Interviewer: The target is an alpha/beta hydrolase from Bacteroidota, with this sequence: MSNIDRKRDFTYPTNNEQDKKDFPTTGGSEVFINFIESELQPFIEENYKTEPERTLIGQSLGGLLATEILFKKPELMDHYIIVSPSLWWDNESLLEFNPKPYPDKKSVYIAVGKEGKVMERTTKELYSKLKRIGGQNTQLYFEFLKNKNHGDALHQAVYDAFERMFHDRGE

The starting minibinder is: MSPRLARVARAAAAADPARPPSSLDRLFRRLDYRFRILFEEDGGSYEVLIRREDGRAPESPVLILSDRPLR

Predicted starting complex, target first:
């Protein structure tokens, strides 16, 4: 009950009645984001020798959360890999959100497969939104994985993202 | 320590970097990725991956939020 609940932790509150019926335990993302910032990241940094640079990979509802973090608390991560994000949540309201600007450079990789009209459209809209407003501080990537579906897009997306975002920059 | 963090700490203490590779390890071997802590819960997962390079400064951690473990 107070354990990890993916549906609660990865979603912000919804005004959509069908969402409420389908997912009665949702809407806890603010608390989970605070957990990441105030507890999880310090624990990792205190117990392991890490660089301060941080990477977030979010898929499905985790992709919704990754997008929420990018929009509302972008300083939490430096690299965002957003795969098949559940942007249908709350009548697609996150796509209307005015993202908080950030002074530091970010990398954002966005991918979706052949996952149906809503998923494909909303993910492409996220890319277009970021391209229009991302400014000079955002290195933005998009990939349509035409041979992948919701269940199998993540591996290919992660391979592609790491190759495009990290190996070229390291050389 | 919050109950959620205590759960993370137990998972981290149980992590074994010497464990045989999963299919995920083949994906990350190209990226010189050596170490992960896996936390599975309630039909989904979040994973903390700590990348290491030989003889170098530690790399940034990677947090993975997905419907199921990245495999």
């Amino acid at each position: 009950m107070s354990n990890i609940d993916r549906k609660r932790d990865f979603t912000y509150p919804t005004n959509n009645e069908q969402d409420k019926k389908d997912f009665p335990t949702t809407g806890g993302s603010e608390v989970f984001i605070n957990f990441i910032e105030s507890e999880l990241q310090p624990f990792i940094e205190e117990n392991y020798k890490t660089e301060p640079e941080r990477t977030l990979i979010g898929q499905s509802l985790g992709g919704l959360l990754a997008t929420e973090i990018l929009f509302k608390k972008p300083e939490l991560m430096d690299h965002y890999i957003i795969v098949s994000p559940s942007l249908w949540w709350d009548n697609e309201s996150l796509l209307e959100f005015n993202p908080k600007p950030y002074p530091d450079k970010k990398s954002v990789y966005i991918a979706v497969g052949k996952e149906g009209k809503v998923m494909e459209r909303t993910t492409k809209e996220l890319y277009s939104k970021l391209k229009r407003i991302g400014g000079q501080n955002t290195q933005l990537y998009f990939e349509f994985l035409k041979n992948k579906n919701h269940g199998d897009a993540l591996h290919q997306a992660v391979y592609d993202a790491f190759e495009r975002m990290f190996h070229d920059r390291g050389e | 320590m919050s109950p959620r963090l205590a759960r993370v700490a137990r998972a981290a203490a149980a992590a074994d970097p010497a464990r045989p590779p999963s299919s995920l390890d083949r994906l990350f071997r190209r990226l010189d990725y050596r170490f992960r802590i896996l936390f599975e819960e309630d039909g989904g997962s979040y994973e903390v991956l700590i990348r290491r390079e030989d003889g170098r400064a530690p790399e940034s951690p990677v947090l993975i939020l997905s419907d199921r473990p990245l495999r």

Designer: All the structures and outcomes here are computed predictions, untested by experiment.

Interviewer: The first round changes the binder with Arg30Lys, Val48Met and Ser60Asp. What happens?

Designer: Arg30 grazes target His167, Val48 rests against target Leu40 and Ile44, and Ser60 meets target Glu53. The trio underperforms the start in silico and is dropped. The model cannot place this binder reliably, so any explanation is tentative, but Asp60 may be repelled by target Glu53.

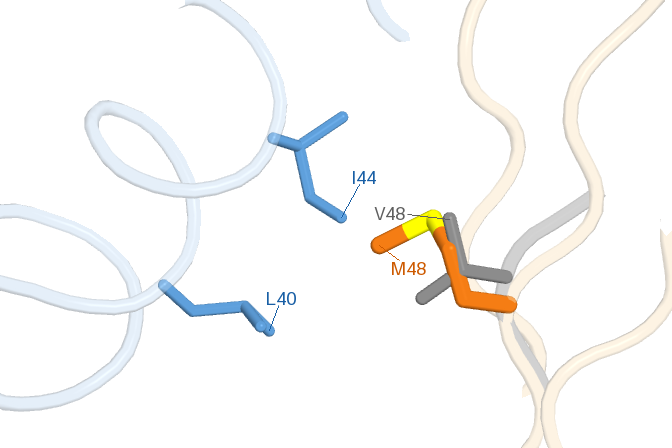
Val48Met beside target Leu40 and Ile44, with the old side chain gray, the new one orange and target residues blue. Only one of the repeated predictions is pictured each time, with dashes for its possible hydrogen bonds; the text goes by what most predictions agree on, which may be fewer bonds.

Interviewer: What about Ser23Arg, Leu27Thr and Ser60Arg?

Designer: In the binder's second helix, Ser23 has no lasting contact and Leu27 touches target His155 and Tyr159. Ser60, on its third strand, meets target Glu53. This version is predicted to bind more tightly and becomes the best design so far. Arg23 reaches target His155, Thr27 stays against target Tyr159, and Arg60 touches target Phe166 and forms salt bridges with target Glu51 and Glu171. A positive charge plausibly suits that acidic patch, though the three changes share the credit.

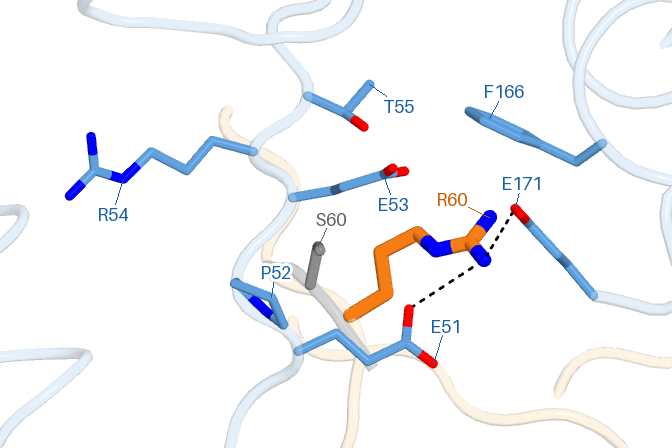
Ser60Arg with target Glu51, Glu53, Phe166 and Glu171.

Interviewer: And Glu47Phe on its own?

Designer: Glu47, on the second strand, lies against target Ile44. The change is predicted to be helpful, and it stays. Phe47 covers both Leu40 and Ile44 of the target, whose hydrophobic side chains probably suit an aromatic ring better than a charged group.

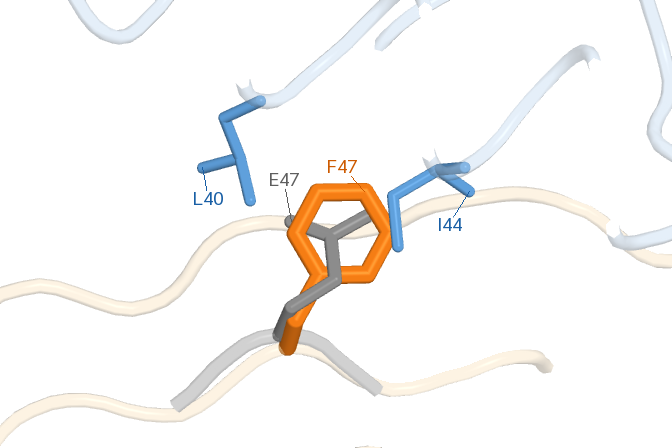
Glu47Phe beside target Leu40 and Ile44.

Interviewer: How do Pro61Arg, Leu63Ser and Asp67Ser fare?

Designer: On the third strand, Pro61 touches target Thr50 and Glu51, and Leu63 nestles among target Ile36, Leu40 and Leu56. Just beyond, Asp67 hydrogen-bonds to target Ser60 and Leu61. The set is predicted to be very harmful and is discarded. Ser63 keeps the backbone hydrogen bonds but loses the hydrophobic contacts, and Ser67 lets go of target Leu61. Arg61 pairs with target Glu45 but sits near the positive target Arg54. Lost packing and repulsion could both contribute.

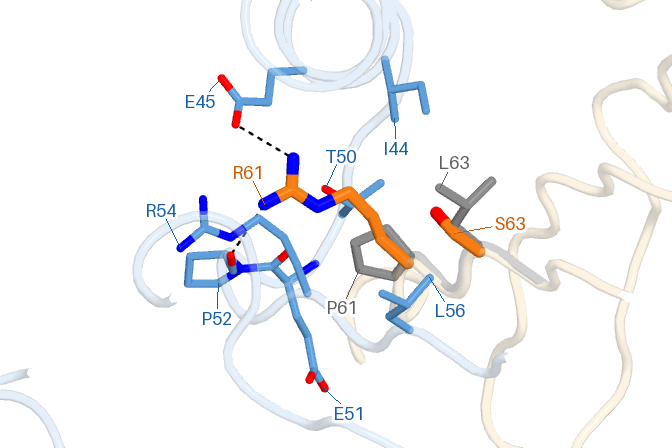
Pro61Arg and Leu63Ser with target Glu45, Thr50, Arg54 and Leu56.

Interviewer: Next come Phe28Glu, Leu63Gln and Ser66Thr.

Designer: Phe28 leans on target Val158 and Phe162, Leu63 occupies its hydrophobic patch, and Ser66 hydrogen-bonds to target Arg6 and Gln59. By the model, the result is less likely to bind than the best design so far. Glu28 finds no stable partner, Gln63 loses target Leu40, and Thr66 trades its hydrogen bonds for contact with target Gln59 and Leu154. Putting polar groups against hydrophobic surfaces is a likely cost.

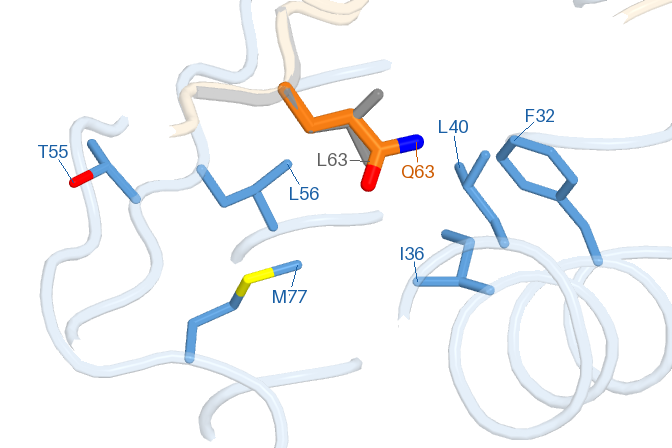
Leu63Gln among target Ile36, Leu40 and Leu56.

Interviewer: What do Leu5Thr, Leu49Val and Ile50Phe do?

Designer: Leu5, in the first helix, touches target Phe35, Glu39 and Phe43. On the second strand, Leu49 meets target Tyr48 and Ile50 meets target Phe162. Predicted binding is weaker, so none is kept. Thr5 has only a hydrogen bond to target Glu39, Val49 loses contact, and Phe50 switches to target Ile44, Tyr48 and Thr50. The ring's new contacts may not repay the lost ones.

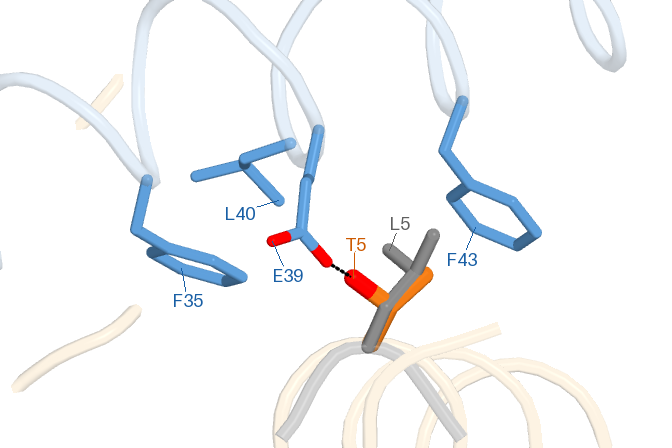
Leu5Thr with target Phe35, Glu39, Leu40 and Phe43.

Interviewer: And Leu24Ala, Phe47Tyr and Leu49Tyr?

Designer: Leu24 rests on target His155, Phe47 on target Leu40 and Ile44, and Leu49 on target Tyr48. In silico, this combination underperforms. Ala24 only brushes its partner, and neither tyrosine holds a contact. Alanine may be too short, and the tyrosines' hydroxyl groups or bulk may be hard to accommodate.

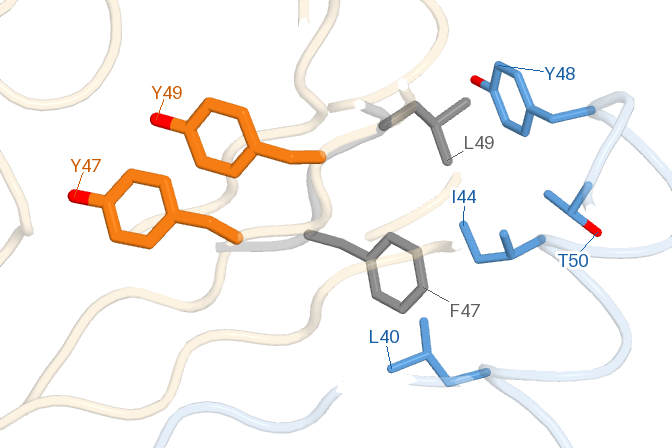
Leu49Tyr and Phe47Tyr with target Leu40, Ile44 and Tyr48.

Interviewer: What follows from Leu5Met, Ala9Pro and Ser66Asp?

Designer: Leu5 and Ala9 both touch the target helix bearing Phe43, while Ser66 bonds to target Arg6 and Gln59. The variant is predicted to bind far more weakly. Met5 now meets target Phe35 and Leu40, Pro9 hardly reaches target Phe43, and Asp66 loses both hydrogen bonds. Proline lacks a backbone NH, so it may also disrupt the first helix.

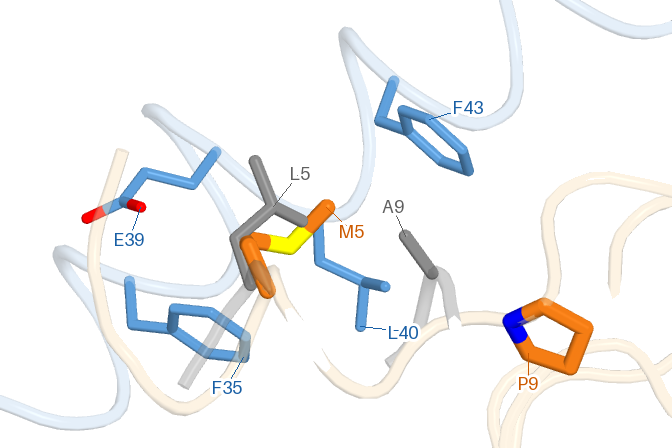
Leu5Met and Ala9Pro with target Phe35, Leu40 and Phe43.

Interviewer: How about Leu24Val, Arg52Glu and Glu59Gln?

Designer: Leu24 touches target His155, Arg52 skims target His167 and Glu171, and Glu59 pairs its loop backbone with target Lys49 and Glu51. The model makes this design much less likely to bind. Gln59 keeps those bonds, Val24 nearly loses its contact, and Glu52 has none. The charge reversal near target Glu171 might matter, but the contacts do not explain so large a drop.

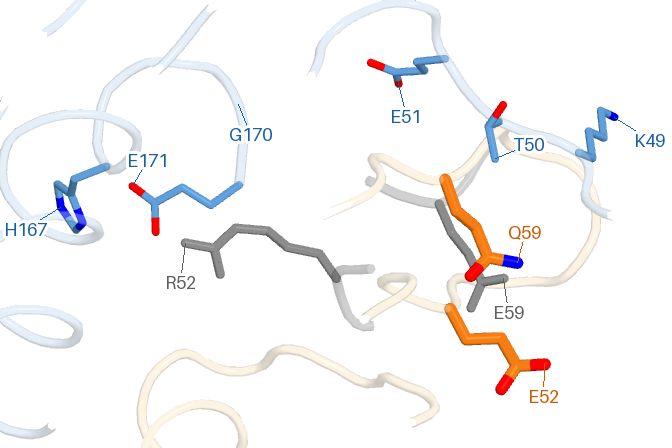
Glu59Gln and Arg52Glu with target Lys49, Glu51, His167 and Glu171.

Interviewer: What does Arg23Asn do alone?

Designer: Arg23 lies against target His155. Replacing it is predicted to be harmful, so arginine stays. Asn23 still touches that histidine, although elsewhere binder Leu5 loses target Phe35 and binder Leu63 loses target Leu40. Arginine's length or charge may matter, but the local contact leaves that open.

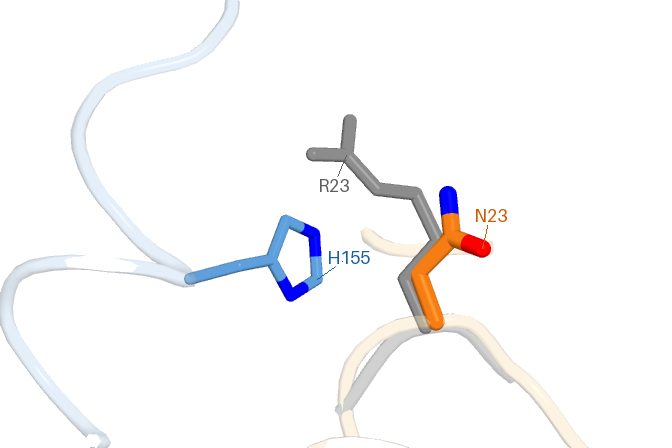
Arg23Asn beside target His155.

Interviewer: The next round combines Leu24Ile, Arg60Glu and Leu63Gln.

Designer: Going in, Leu24 touches target His155, Arg60 touches target Phe166, and Leu63 meets target Ile36, Leu40 and Leu56. The result underperforms the best design so far in silico. Ile24 adds target Val158, but Glu60 sits against the like-charged target Glu51, and Gln63 retains only Leu56 of its three hydrophobic target partners. Repulsion and lost packing probably outweigh any gain.

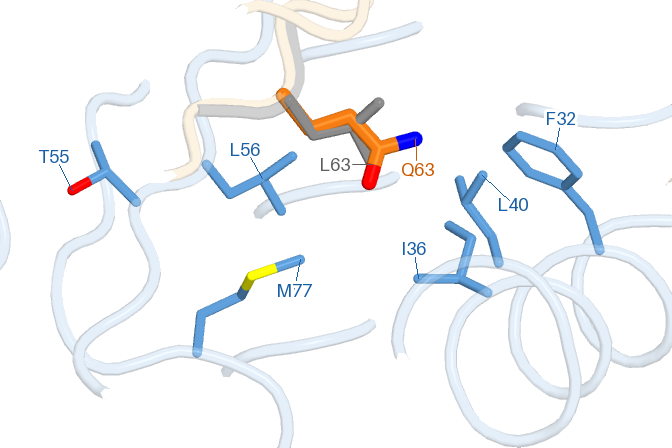
Leu63Gln with target Ile36, Leu40, Thr55 and Leu56.

Interviewer: And Arg71Thr, at the binder's tail?

Designer: Arg71 makes only glancing contact with target His155. The change is predicted to be harmless but brings no clear gain, and is not kept. Thr71 has no regular partner, which suggests that the faint contact contributes little at this stage.

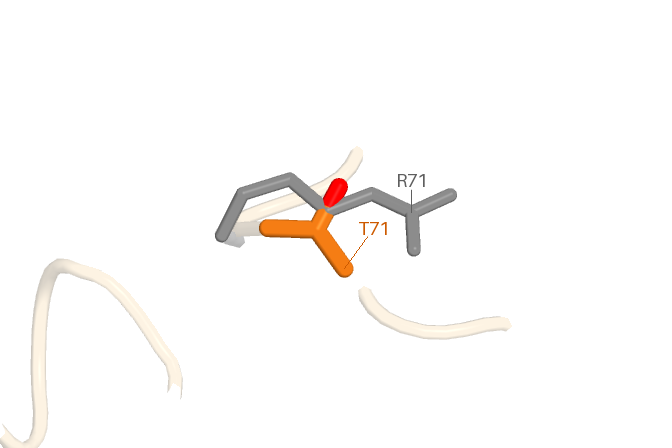
Arg71Thr, with no target residue near enough to draw.

Interviewer: What about Arg19Thr?

Designer: Arg19 sits in a binder loop without a lasting target contact. The threonine version outperforms in silico and is carried forward. Thr19 makes no lasting contact either, so the contacts offer no clear explanation. An effect on the loop's own shape is possible.

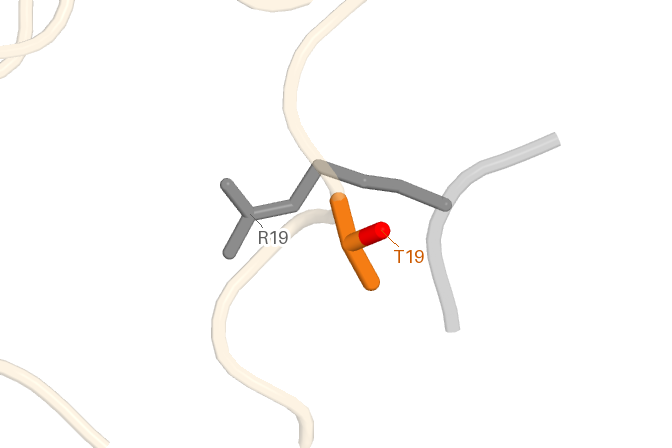
Arg19Thr, with no target residue within drawing range.

Interviewer: How does Arg68Pro compare?

Designer: Arg68, in the tail, rests on target His150. Predicted binding is about the same, and arginine remains. Pro68 only skims target Gln59, Ser60 and His150, while binder Asp67 swaps a hydrogen bond to target Ser60 for a salt bridge to target Arg6. The gains and losses may cancel.

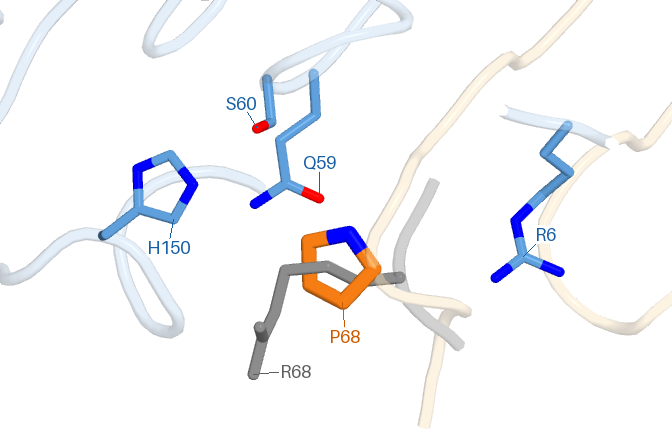
Arg68Pro with target Arg6, Gln59, Ser60 and His150.

Interviewer: What happens with Leu31Ala, Tyr33Phe and Tyr46Met?

Designer: Leu31, in the second helix, touches target Tyr159 and Phe162. Tyr33, on the first strand, shares that phenylalanine, and Tyr46 has no consistent partner. Together the changes are predicted to be very harmful and are dropped. Ala31 loses target Phe162, though its backbone bonds to target His167. Phe33 adds target Phe166, and Met46 stays unengaged. Losing leucine's bulk is a plausible cause, but Met46 could also affect the binder's fold.

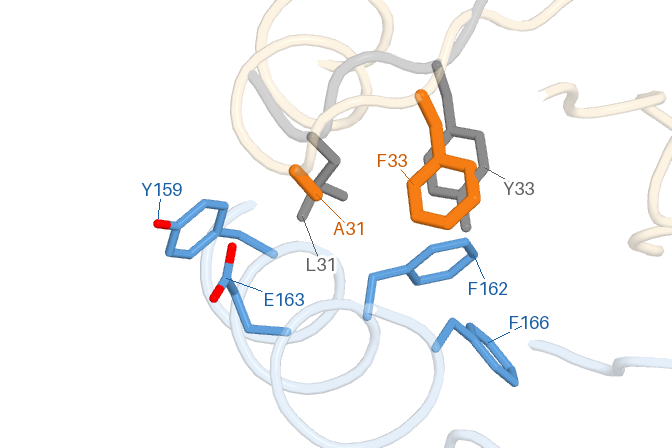
Leu31Ala and Tyr33Phe with target Tyr159, Phe162, Glu163 and Phe166.

Interviewer: And Tyr33Phe with Pro17Arg and Glu59Pro?

Designer: Tyr33 touches target Phe162, Pro17 in the first helix has no stable contact, and Glu59 makes backbone bonds to target Lys49 and Glu51. This design is more likely to bind, by the model, and all three changes are kept. Phe33 spans target Phe162 and Phe166, Arg17 remains free, and Pro59 keeps the bond to target Glu51. Next door, binder Arg60 gains a salt bridge to target Glu53. Broader aromatic packing or a stiffer loop may help, and Tyr33Phe alone seems unlikely to explain the previous round's drop.

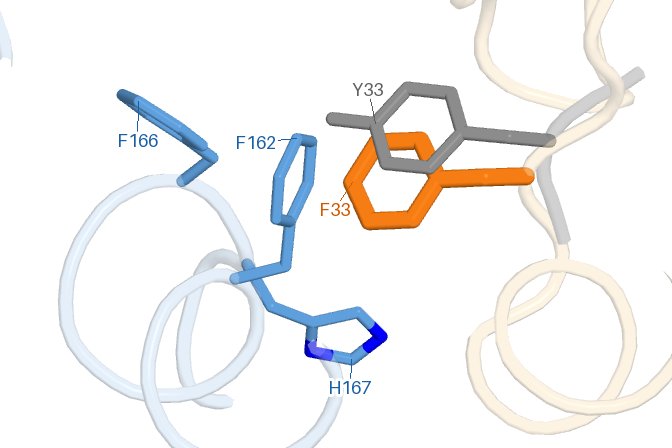
Tyr33Phe beside target Phe162, Phe166 and His167.

Interviewer: What does Glu41Asp do?

Designer: Glu41, on the first strand, touches target Ile4. With the shorter side chain the design is predicted to bind more weakly, so glutamate stays. Asp41 keeps that contact and adds a backbone hydrogen bond to target Arg6, but binder Asp42 loses its salt bridge to the same arginine, possibly a poor trade.

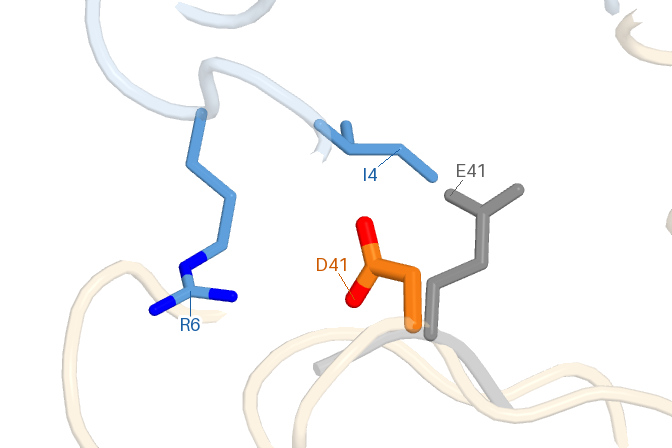
Glu41Asp with target Ile4 and Arg6.

Interviewer: Which design is best overall?

Designer: The one carrying Pro17Arg, Arg19Thr, Ser23Arg, Leu27Thr, Tyr33Phe, Glu47Phe, Glu59Pro and Ser60Arg. It far outperforms the start in silico, and its interface is confidently predicted.

Its sequence is: MSPRLARVARAAAAADRATPPSRLDRTFRRLDFRFRILFEEDGGSYFVLIRREDGRAPPRPVLILSDRPLR

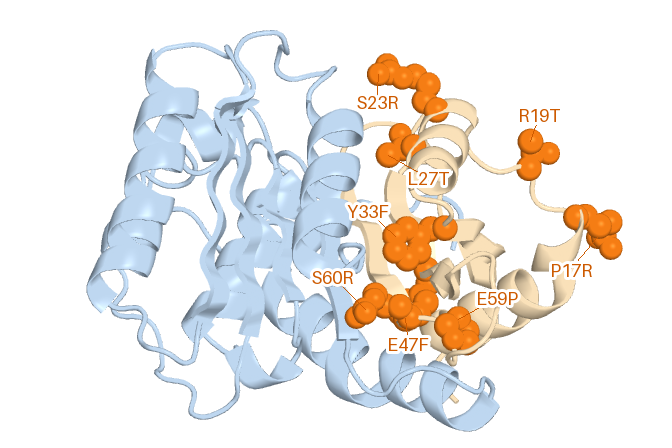
The final complex, with the target pale blue, the binder pale orange and side chains that differ from the start as orange spheres.

Interviewer: So what does this target want from a binder?

Designer: The predictions favor a strand, binder positions 61 to 65, whose backbone pairs with target Thr55, Ile57 and Gln59, with Leu63 and Leu65 against the hydrophobic surface around target Leu56. They also favor hydrophobic side chains on two target helices. Binder Leu5, Val8 and Phe47 cover target Leu40, Phe43 and Ile44, while binder Phe28, Leu31 and Phe33 gather around target Phe162.

Around that core, the favored design matches charges: binder Arg60 with target Glu51 and Glu53, binder Arg23 with target Asp152, and binder Asp42 with target Arg6. Single changes support binder Phe47, Arg23, Glu41 and Thr19, the last without any steady target contact.

The predictions discourage polar residues at binder positions 5, 28 and 63, acids at 60, alanine at 31 and proline at 9. Those warnings are less certain, because each comes from rounds with several changes.